# Fitting a nanobody to a bacterial four-helix bundle protein

Target sequence: MTDAEDLRGRTKAFALRVIVMYSALSRRDPAQVLGRQVLRSATSVGANYREAQRGRSKAEFIAKIGDCLKELDETAYWLALLEEAAIVPAAKLVALRDECNQLLAIFTAISKKAKG

Starting nanobody sequence: QVQLQESGGGLVQAGGSLRLSCAASGTIYRINVMGWYRQAPGKERELVASISSGGLTFYADSVKGRFTISRDNAKNTVYLQMNSLKPEDTAVYYCAVLEGDLDTFTDVYRYWGQGTQVTVSS

Co-folded model of the target and the binder:
């Protein structure tokens, strides 16, 4: 399994974990509003990564990797809000927040390498 | 373990409607999320809509306002009502079920149907 295939699978798995977390949230605001935000951003990471791999230039690849980083930063922020607003207990979010941070580090390294 | 059977696909003119259904069977412990994905030729499979056991829904932006997901928990069946269909909706539609850990959201198990073709002619 190549590193690229590993990361495609890993970002998909991350998205599915966020979907399961979303399914357990209250249907009332603010849980609903914050949940939809984190769901959108988390699922976009893998989608943007797959677009980066289909890019036809170095500049296109770098731009799409930047989109992945943007969505991961946003995801980290929404997860922090869910915890800090006491919507989801911190113990339940530890693994998701850790994976989000690991993905941030990975995509940061990919971005730096691609820029030269 | 979990087996999924889709029905309701077919050929329809732009602006038309279709209703997909998917029944889950086999060894079922707990189904957290049921949903629909689609894959057009040359593209990646994408999430279209999902619904939790408690009725919480999600829709991709491209289908909001046109598609409606619902489920019958007693029958372990999920439905996708697709209205105002566009040629861009042409794809194989896959039913998916997620069983996942609610304590830390670490383990997620996903089951897929065989897919049903939806073709929207202009």
């Amino acid at each position: 399994m190549t590193d690229a295939e590993d990361l495609r699978g890993r970002t998909k798995a991350f998205a599915l974990r966020v979907i399961v977390m979303y399914s357990a949230l209250s249907r009332r605001d603010p849980a609903q509003v914050l949940g939809r935000q984190v769901l959108r951003s988390a699922t976009s990471v893998g989608a943007n990564y797959r677009e980066a791999q289909r890019g036809r230039s170095k500049a296109e690849f770098i731009a799409k990797i930047g989109d992945c980083l943007k969505e991961l930063d946003e995801t980290a922020y929404w997860l922090a809000l869910l915890e800090e607003a006491a919507i989801v207990p911190a113990a339940k979010l530890v693994a998701l927040r850790d994976e989000c941070n690991q993905l941030l580090a990975i995509f940061t390294a990919i971005s730096k390498k691609a820029k030269g | 373990q979990v087996q999924l059977q889709e029905s309701g696909g077919g050929l329809v003119q732009a602006g038309g409607s279709l209703r997909l259904s998917c029944a889950a069977s086999g060894t079922i412990y707990r189904i957290n999320v049921m949903g629909w994905y689609r894959q057009a030729p040359g593209k990646e499979r994408e999430l279209v809509a999902s619904i939790s056991s408690g009725g919480l829904t999600f829709y991709a932006d491209s289908v909001k306002g046109r598609f409606t997901i619902s489920r019958d928990n007693a029958k372990n069946t999920v439905y996708l009502q697709m209205n105002s269909l566009k040629p861009e909706d042409t794809a194989v539609y896959y039913c998916a079920v997620l069983e996942g850990d609610l304590d830390t959201f670490t383990d997620v198990y996903r089951y897929w149907g065989q897919g049903t073709q939806v073709t929207v002619s202009s």

The site on this bacterial four-helix bundle protein was mostly helical. It included hydrophobic target residues such as L16, I19, V20, M21, A24 and L96, the hydroxyl-bearing Y22 and S23, and the basic R17, R36 and K92. A loop contributed L25 and another basic residue, R27.

All structures and binding outcomes described here were predicted by computation, and none came from an assay. Each variant was built on the best design so far, called the parent, and compared with it. Residues are numbered sequentially along each chain rather than by an antibody scheme. The starting nanobody had no reliable predicted placement on the target.

## The binding loops: CDR1, CDR2 and CDR3

L56D, in CDR2, left the nanobody a weaker predicted binder. The edit exchanged a hydrophobic side chain for a short, negatively charged one. Neither design could be placed reliably on the target, so contacts could not explain the loss, and the starting design remained the parent.

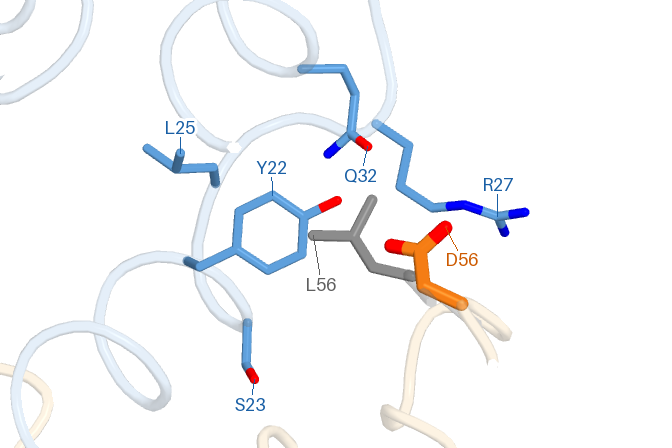
L56D is shown with the old side chain in gray, the new one in orange, and target residues Y22, S23, L25, R27 and Q32 in blue. These views use one predicted model apiece and draw its polar contacts as dashes; a bond that most other predictions lack is treated as absent in the text.

S52N/F105N/T106L versus the parent gave weaker predicted binding. It put amides at position 52 in CDR2 and position 105 in CDR3, removing an aromatic ring from the latter, and made position 106 more hydrophobic. The placement stayed uncertain, and the set was dropped with no single edit identifiable as the cause.

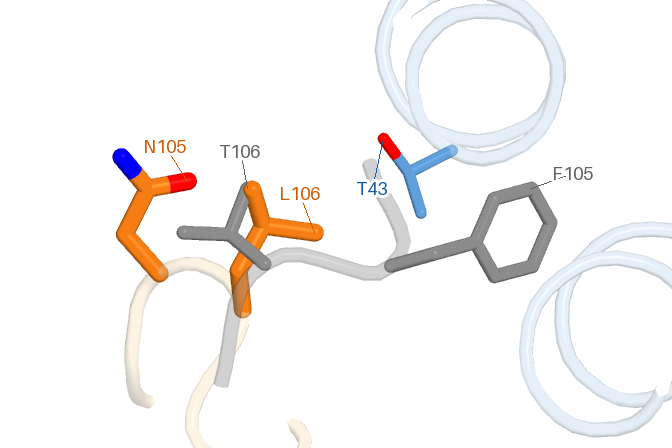
F105N and T106L are shown with target T43, the old binder laid onto the new pose.

In silico, the affinity of V33Y/G55Q/F105K declined relative to the parent. CDR1 gained a bulky ring, CDR2 lost a flexible glycine, and CDR3 traded phenylalanine for a positive charge. No trustworthy interface emerged to tell these effects apart, and none of the edits was kept.

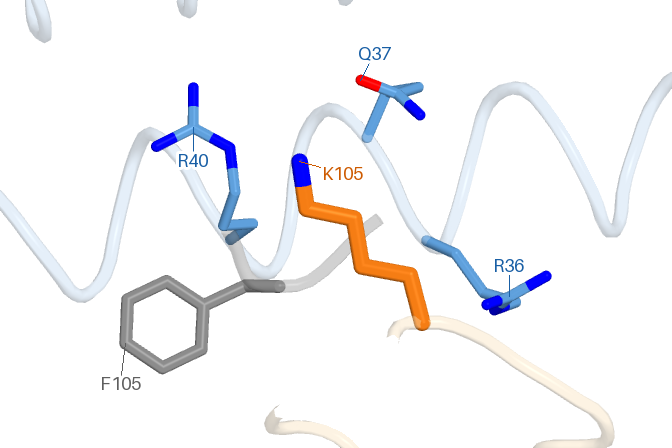
F105K is shown with target R36, Q37 and R40, the old binder laid onto the new pose.

The L56E variant was set against the parent, and its computed binding was inferior. Glutamate carries the same charge as aspartate on a longer side chain, but it too left the binding geometry unresolved. Neither acid at position 56 was enough by itself to improve the starting design.

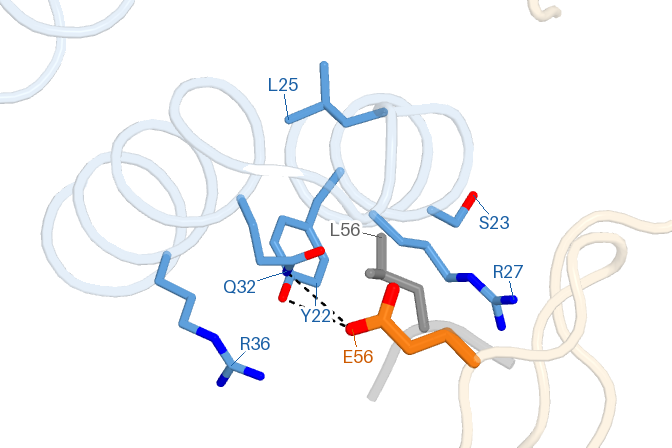
L56E is shown with target residues including Y22, R27 and R36.

Once D101S was made, the modelled interaction with the target was undermined. This CDR3 edit replaced a negative charge with a small hydroxyl side chain. There were no dependable contacts from which to infer a reason, and D101 stayed.

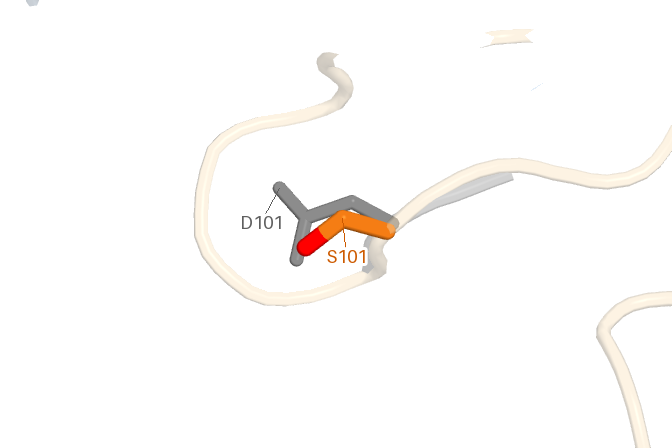
D101S is shown with no target residue close enough to be drawn.

G54E/D101S/T106S left the nanobody a weaker binder in the prediction. Alongside the serine at 101, it added an acid to CDR2 and removed a methyl group at position 106. The complex remained ill-defined, and the additional edits did not rescue D101S.

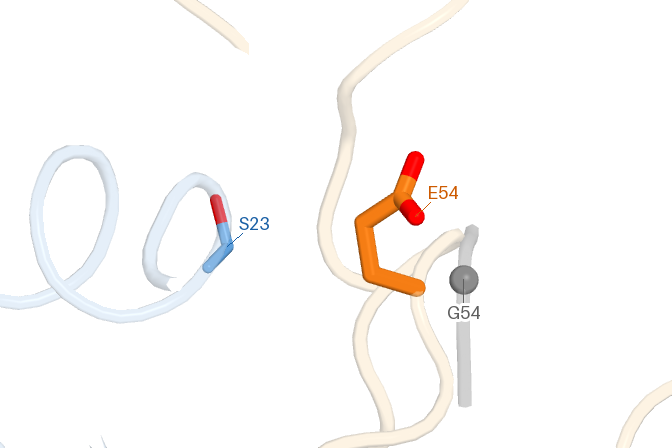
G54E is shown with target S23.

For G54V/F58V/D101Y versus the parent, the prediction was weaker binding. Branched valines replaced a glycine and a phenylalanine in CDR2, while tyrosine replaced an acid in CDR3. With no reliable docking geometry the loss had no structural explanation, and the parent was unchanged.

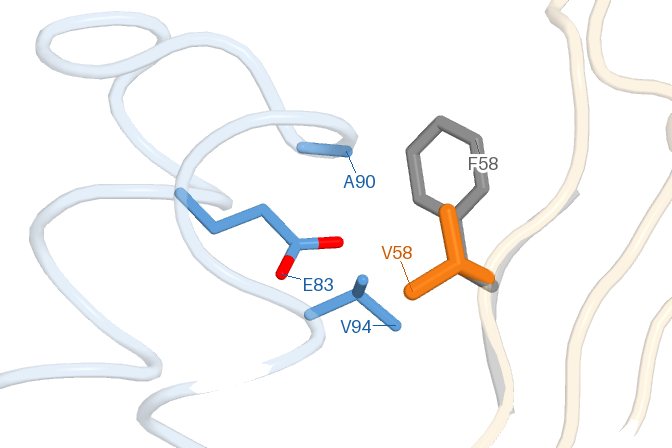
F58V is shown with target E83, A90 and V94, the old binder laid onto the new pose.

In silico, the affinity of S52V/L56D/L102D improved over the parent. Where there had been no dependable contacts, the nanobody now took up a defined position. In CDR2, V52 rested against target S23 and D56 formed a salt bridge with target R27. In CDR3, D102 made a backbone hydrogen bond to target K92.

All three edits were carried forward, and none could take the credit individually. Because L56D alone had been unfavorable, the value of an acid there probably depended on the accompanying edits.

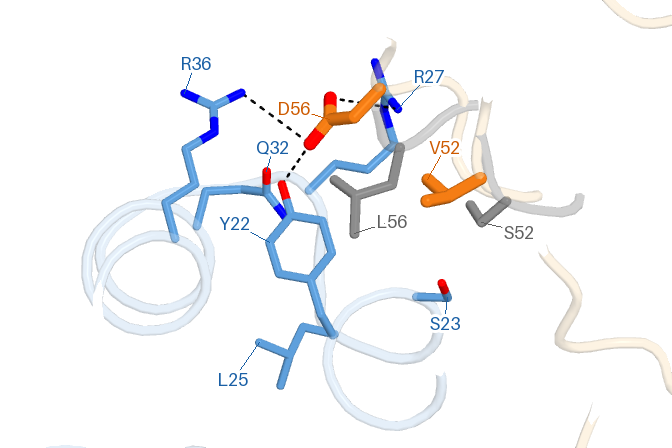
L56D and S52V are shown with target residues including Y22, S23, R27 and R36.

## CDR2 and the target loop around R27

The G54N variant was set against this new parent, and its predicted binding was far superior. Glycine had offered only a backbone hydrogen bond to target R27. Asparagine instead hydrogen-bonded to the backbone of target Y22 and L25 and lay against R27.

Other binder residues adjusted too. N32 gained packing against target V20 and a hydrogen bond to S23, and S53 bonded to the S23 backbone, although I31 lost contact with target A24. A short amide is well suited to backbone groups exposed where a helix ends, and it plausibly settled both CDR1 and CDR2 against the target. G54N entered the parent.

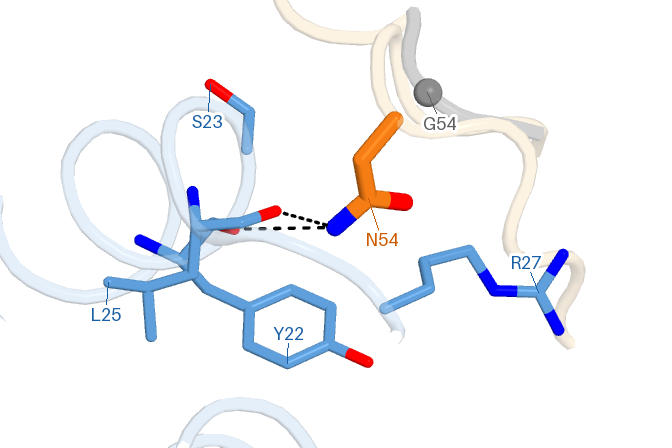
G54N is shown with target Y22, S23, L25 and R27.

Once S53V was made, the computed interaction was preserved at about the parent's level. Serine's hydrogen bond to the backbone of target S23 gave way to valine packing against the same residue. Either the packing compensated or the bond had contributed little. With no clear gain, S53 was retained.

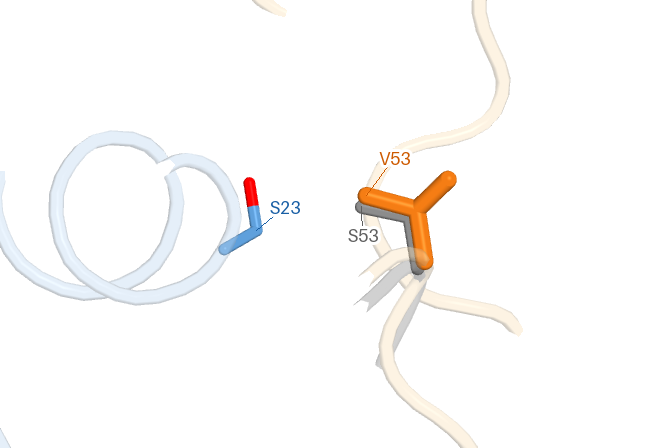
S53V is shown with target S23.

D56G left the nanobody a weaker predicted binder. The aspartate had formed salt bridges with target R27 and R36, packed against R27 and hydrogen-bonded to Y22. Glycine only grazed R27, and a new backbone hydrogen bond between binder N54 and that arginine did not make up the difference. In this binding arrangement, a carboxylate facing the arginines appeared useful, although glycine's added flexibility might also have cost something. D56 stayed.

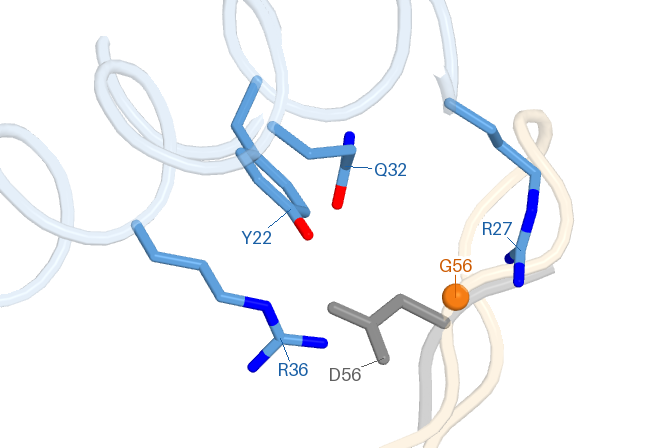
D56G is shown with target Y22, R27, Q32 and R36.

N54K versus the parent came out weaker in predicted binding. Lysine kept the hydrogen bonds to the backbone of target Y22 and L25 and the packing against R27. It even added packing against Y22, a backbone hydrogen bond to R27 and a hydrogen bond to Q32.

Elsewhere, however, binder N32 lost its contacts with target V20 and S23, and binder S53 lost its bond to the S23 backbone, while binder I31 came against target S23 and A24. This largely reversed the adjustment seen with G54N. The longer side chain may have shifted the neighboring loop, and its charge may have been unwelcome beside R27. N54 was kept, a reminder to look beyond the edited residue's own contacts.

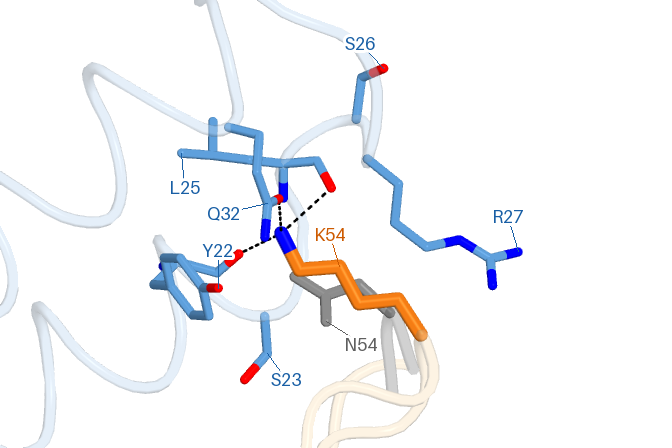
N54K is shown with target residues including Y22, L25, R27 and Q32.

## CDR3 and the helical face around V20 and K92

In silico, the affinity of F58H/D102I/F105H declined sharply relative to the parent. In the parent, F58 of CDR2 lay against target R36, and D102 made its backbone hydrogen bond to target K92. F105 nestled among target V20, M21, A24, K92 and L96, with a backbone hydrogen bond to R17.

The variant could no longer be placed reliably and was discarded. Histidine is smaller and more polar than phenylalanine, so it was plausibly a poor match for the largely hydrophobic surface around position 105, but the other two edits could also have been responsible.

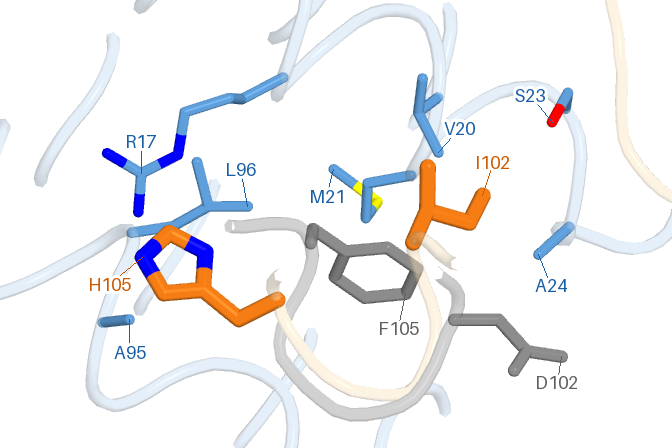
F105H and D102I are shown with target residues including V20, M21, A24 and L96, the variant laid onto the earlier design's pose.

The R110L variant was set against the parent, and its modelled binding was superior. Neither arginine nor leucine at this CDR3 position kept a steady contact with the target, so the contacts did not explain the gain. Removing a positive charge from a binder facing a basic site might have helped, as might a change in loop shape. R110L was carried forward.

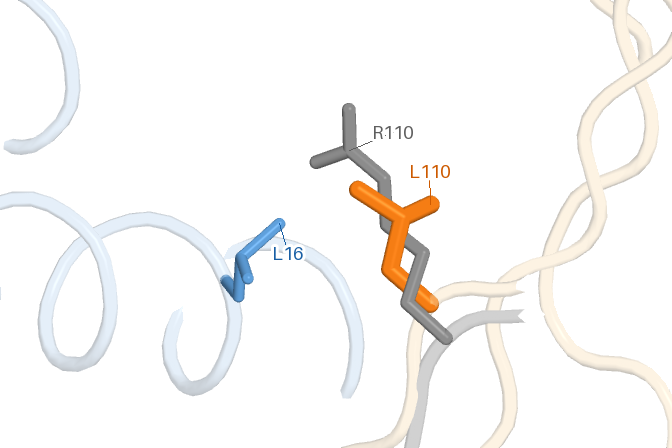
R110L is shown with target L16.

Once F105W was made, the predicted interaction remained about as strong as in the parent. Tryptophan kept the phenylalanine's contacts and reached further, to target V88 and L93, while binder D102 gained a salt bridge with target K92. The patch appeared to have room for a larger hydrophobic ring, but the added contacts brought no clear benefit, and F105 stayed.

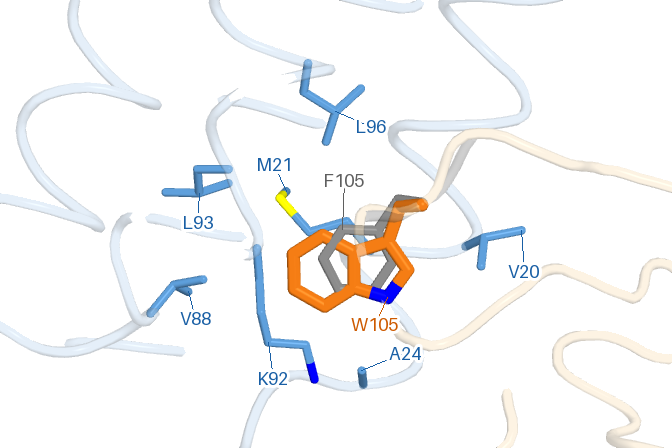
F105W is shown with target V20, M21, A24, V88, K92, L93 and L96.

T106D left the nanobody a weaker binder by computation. Threonine had only brushed target R17 and A95, whereas aspartate formed a salt bridge with R17. At the same time, the neighboring binder residue F105 lost its packing against target A24. The new charge pair may have disturbed the seating of the ring, or failed to repay the cost of stripping water from the charged groups. T106 was retained.

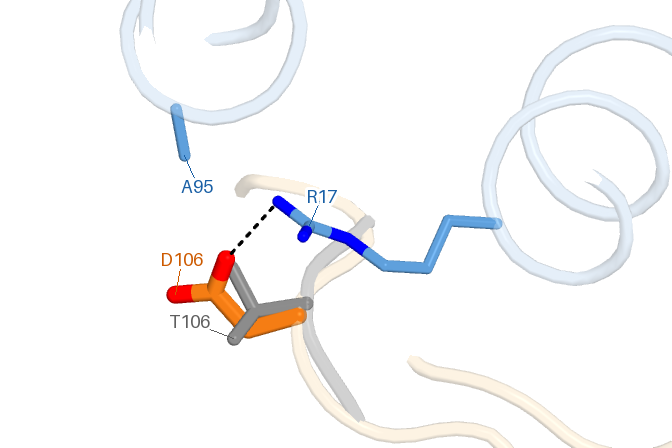
T106D is shown with target R17 and A95.

V33I/D103N/F105Q versus the parent gave far weaker predicted binding. Binder V33, in CDR1, had made only glancing contact with target I19, as had binder D103 with target A91 and K92, whereas F105 had been extensively packed. After the edits, no reliable placement remained. Replacing the ring with a polar glutamine was the likeliest cause because the other changes were conservative, though it was not tested alone. The parent stood.

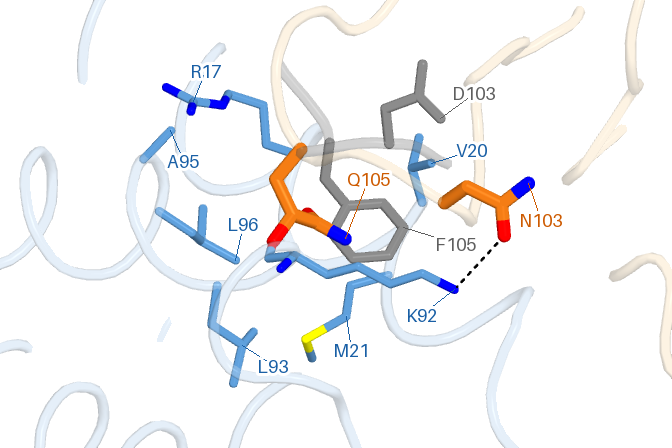
F105Q and D103N are shown with target residues including R17, V20, M21, K92 and L96.

## CDR1 beside target V20 and S23

In silico, the affinity of N32S improved over the parent. Serine packed against target V20 and hydrogen-bonded to S23 just as asparagine had, so the contacts alone did not account for the difference. A smaller side chain with fewer rotatable bonds may have made the same interactions at lower cost. The edit was kept.

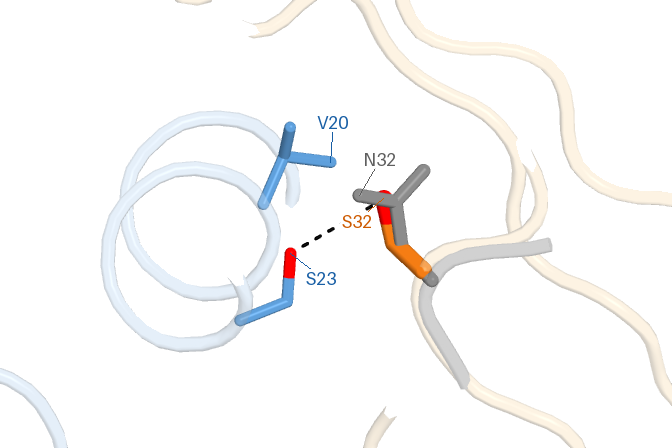
N32S is shown with target V20 and S23.

## The interface as a whole

The best design overall carried N32S/S52V/G54N/L56D/L102D/R110L. It had a confidently modelled interface and was predicted to bind far better than the starting nanobody.

Final sequence: QVQLQESGGGLVQAGGSLRLSCAASGTIYRISVMGWYRQAPGKERELVASIVSNGDTFYADSVKGRFTISRDNAKNTVYLQMNSLKPEDTAVYYCAVLEGDDDTFTDVYLYWGQGTQVTVSS

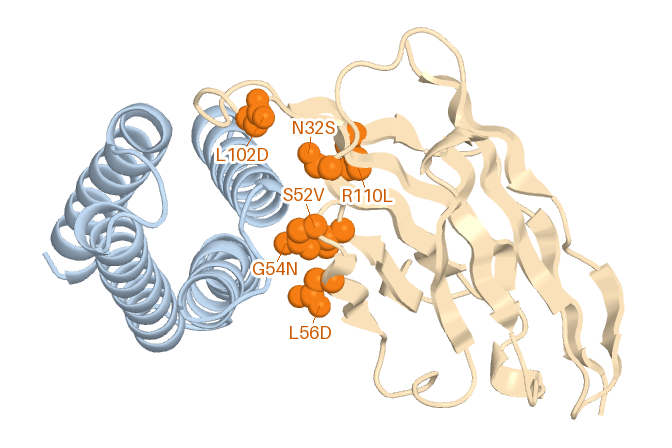
The whole final complex is shown with the target in pale blue, the binder in pale orange, and side chains that differ from the start as orange spheres.

Around the target's Y22, S23 and R27, the predictions favored a closely fitted, largely polar CDR2. Asparagine at binder position 54 bonded to the target backbone and outperformed both glycine and lysine. Aspartate at 56 paired with target R27 and R36, though it was favored only in designs that also carried V52 and D102. Binder V52 packed against target Y22 and S23, and binder F58 against Y22, R36 and L39. Position 53 accepted serine or valine, while position 32 in CDR1 did better with a small hydroxyl side chain than with an amide.

On the hydrophobic helical face, the predictions favored a large, nonpolar aromatic ring at binder position 105, with phenylalanine and tryptophan about equal. Binder L98 and V108 extended this packing over target L16 and V20, and D102 held a backbone hydrogen bond to target K92. Leucine was preferred to arginine at 110 despite making no steady contact.

The predictions argued against stripping the side chain from D56, placing lysine at 54 or putting aspartate at 106. Every variant with a polar replacement at 105 also fared worse, although each carried other edits. Across the site, they favored keeping the existing hydrogen bonds and aromatic packing intact over adding a contact at a neighbor's expense.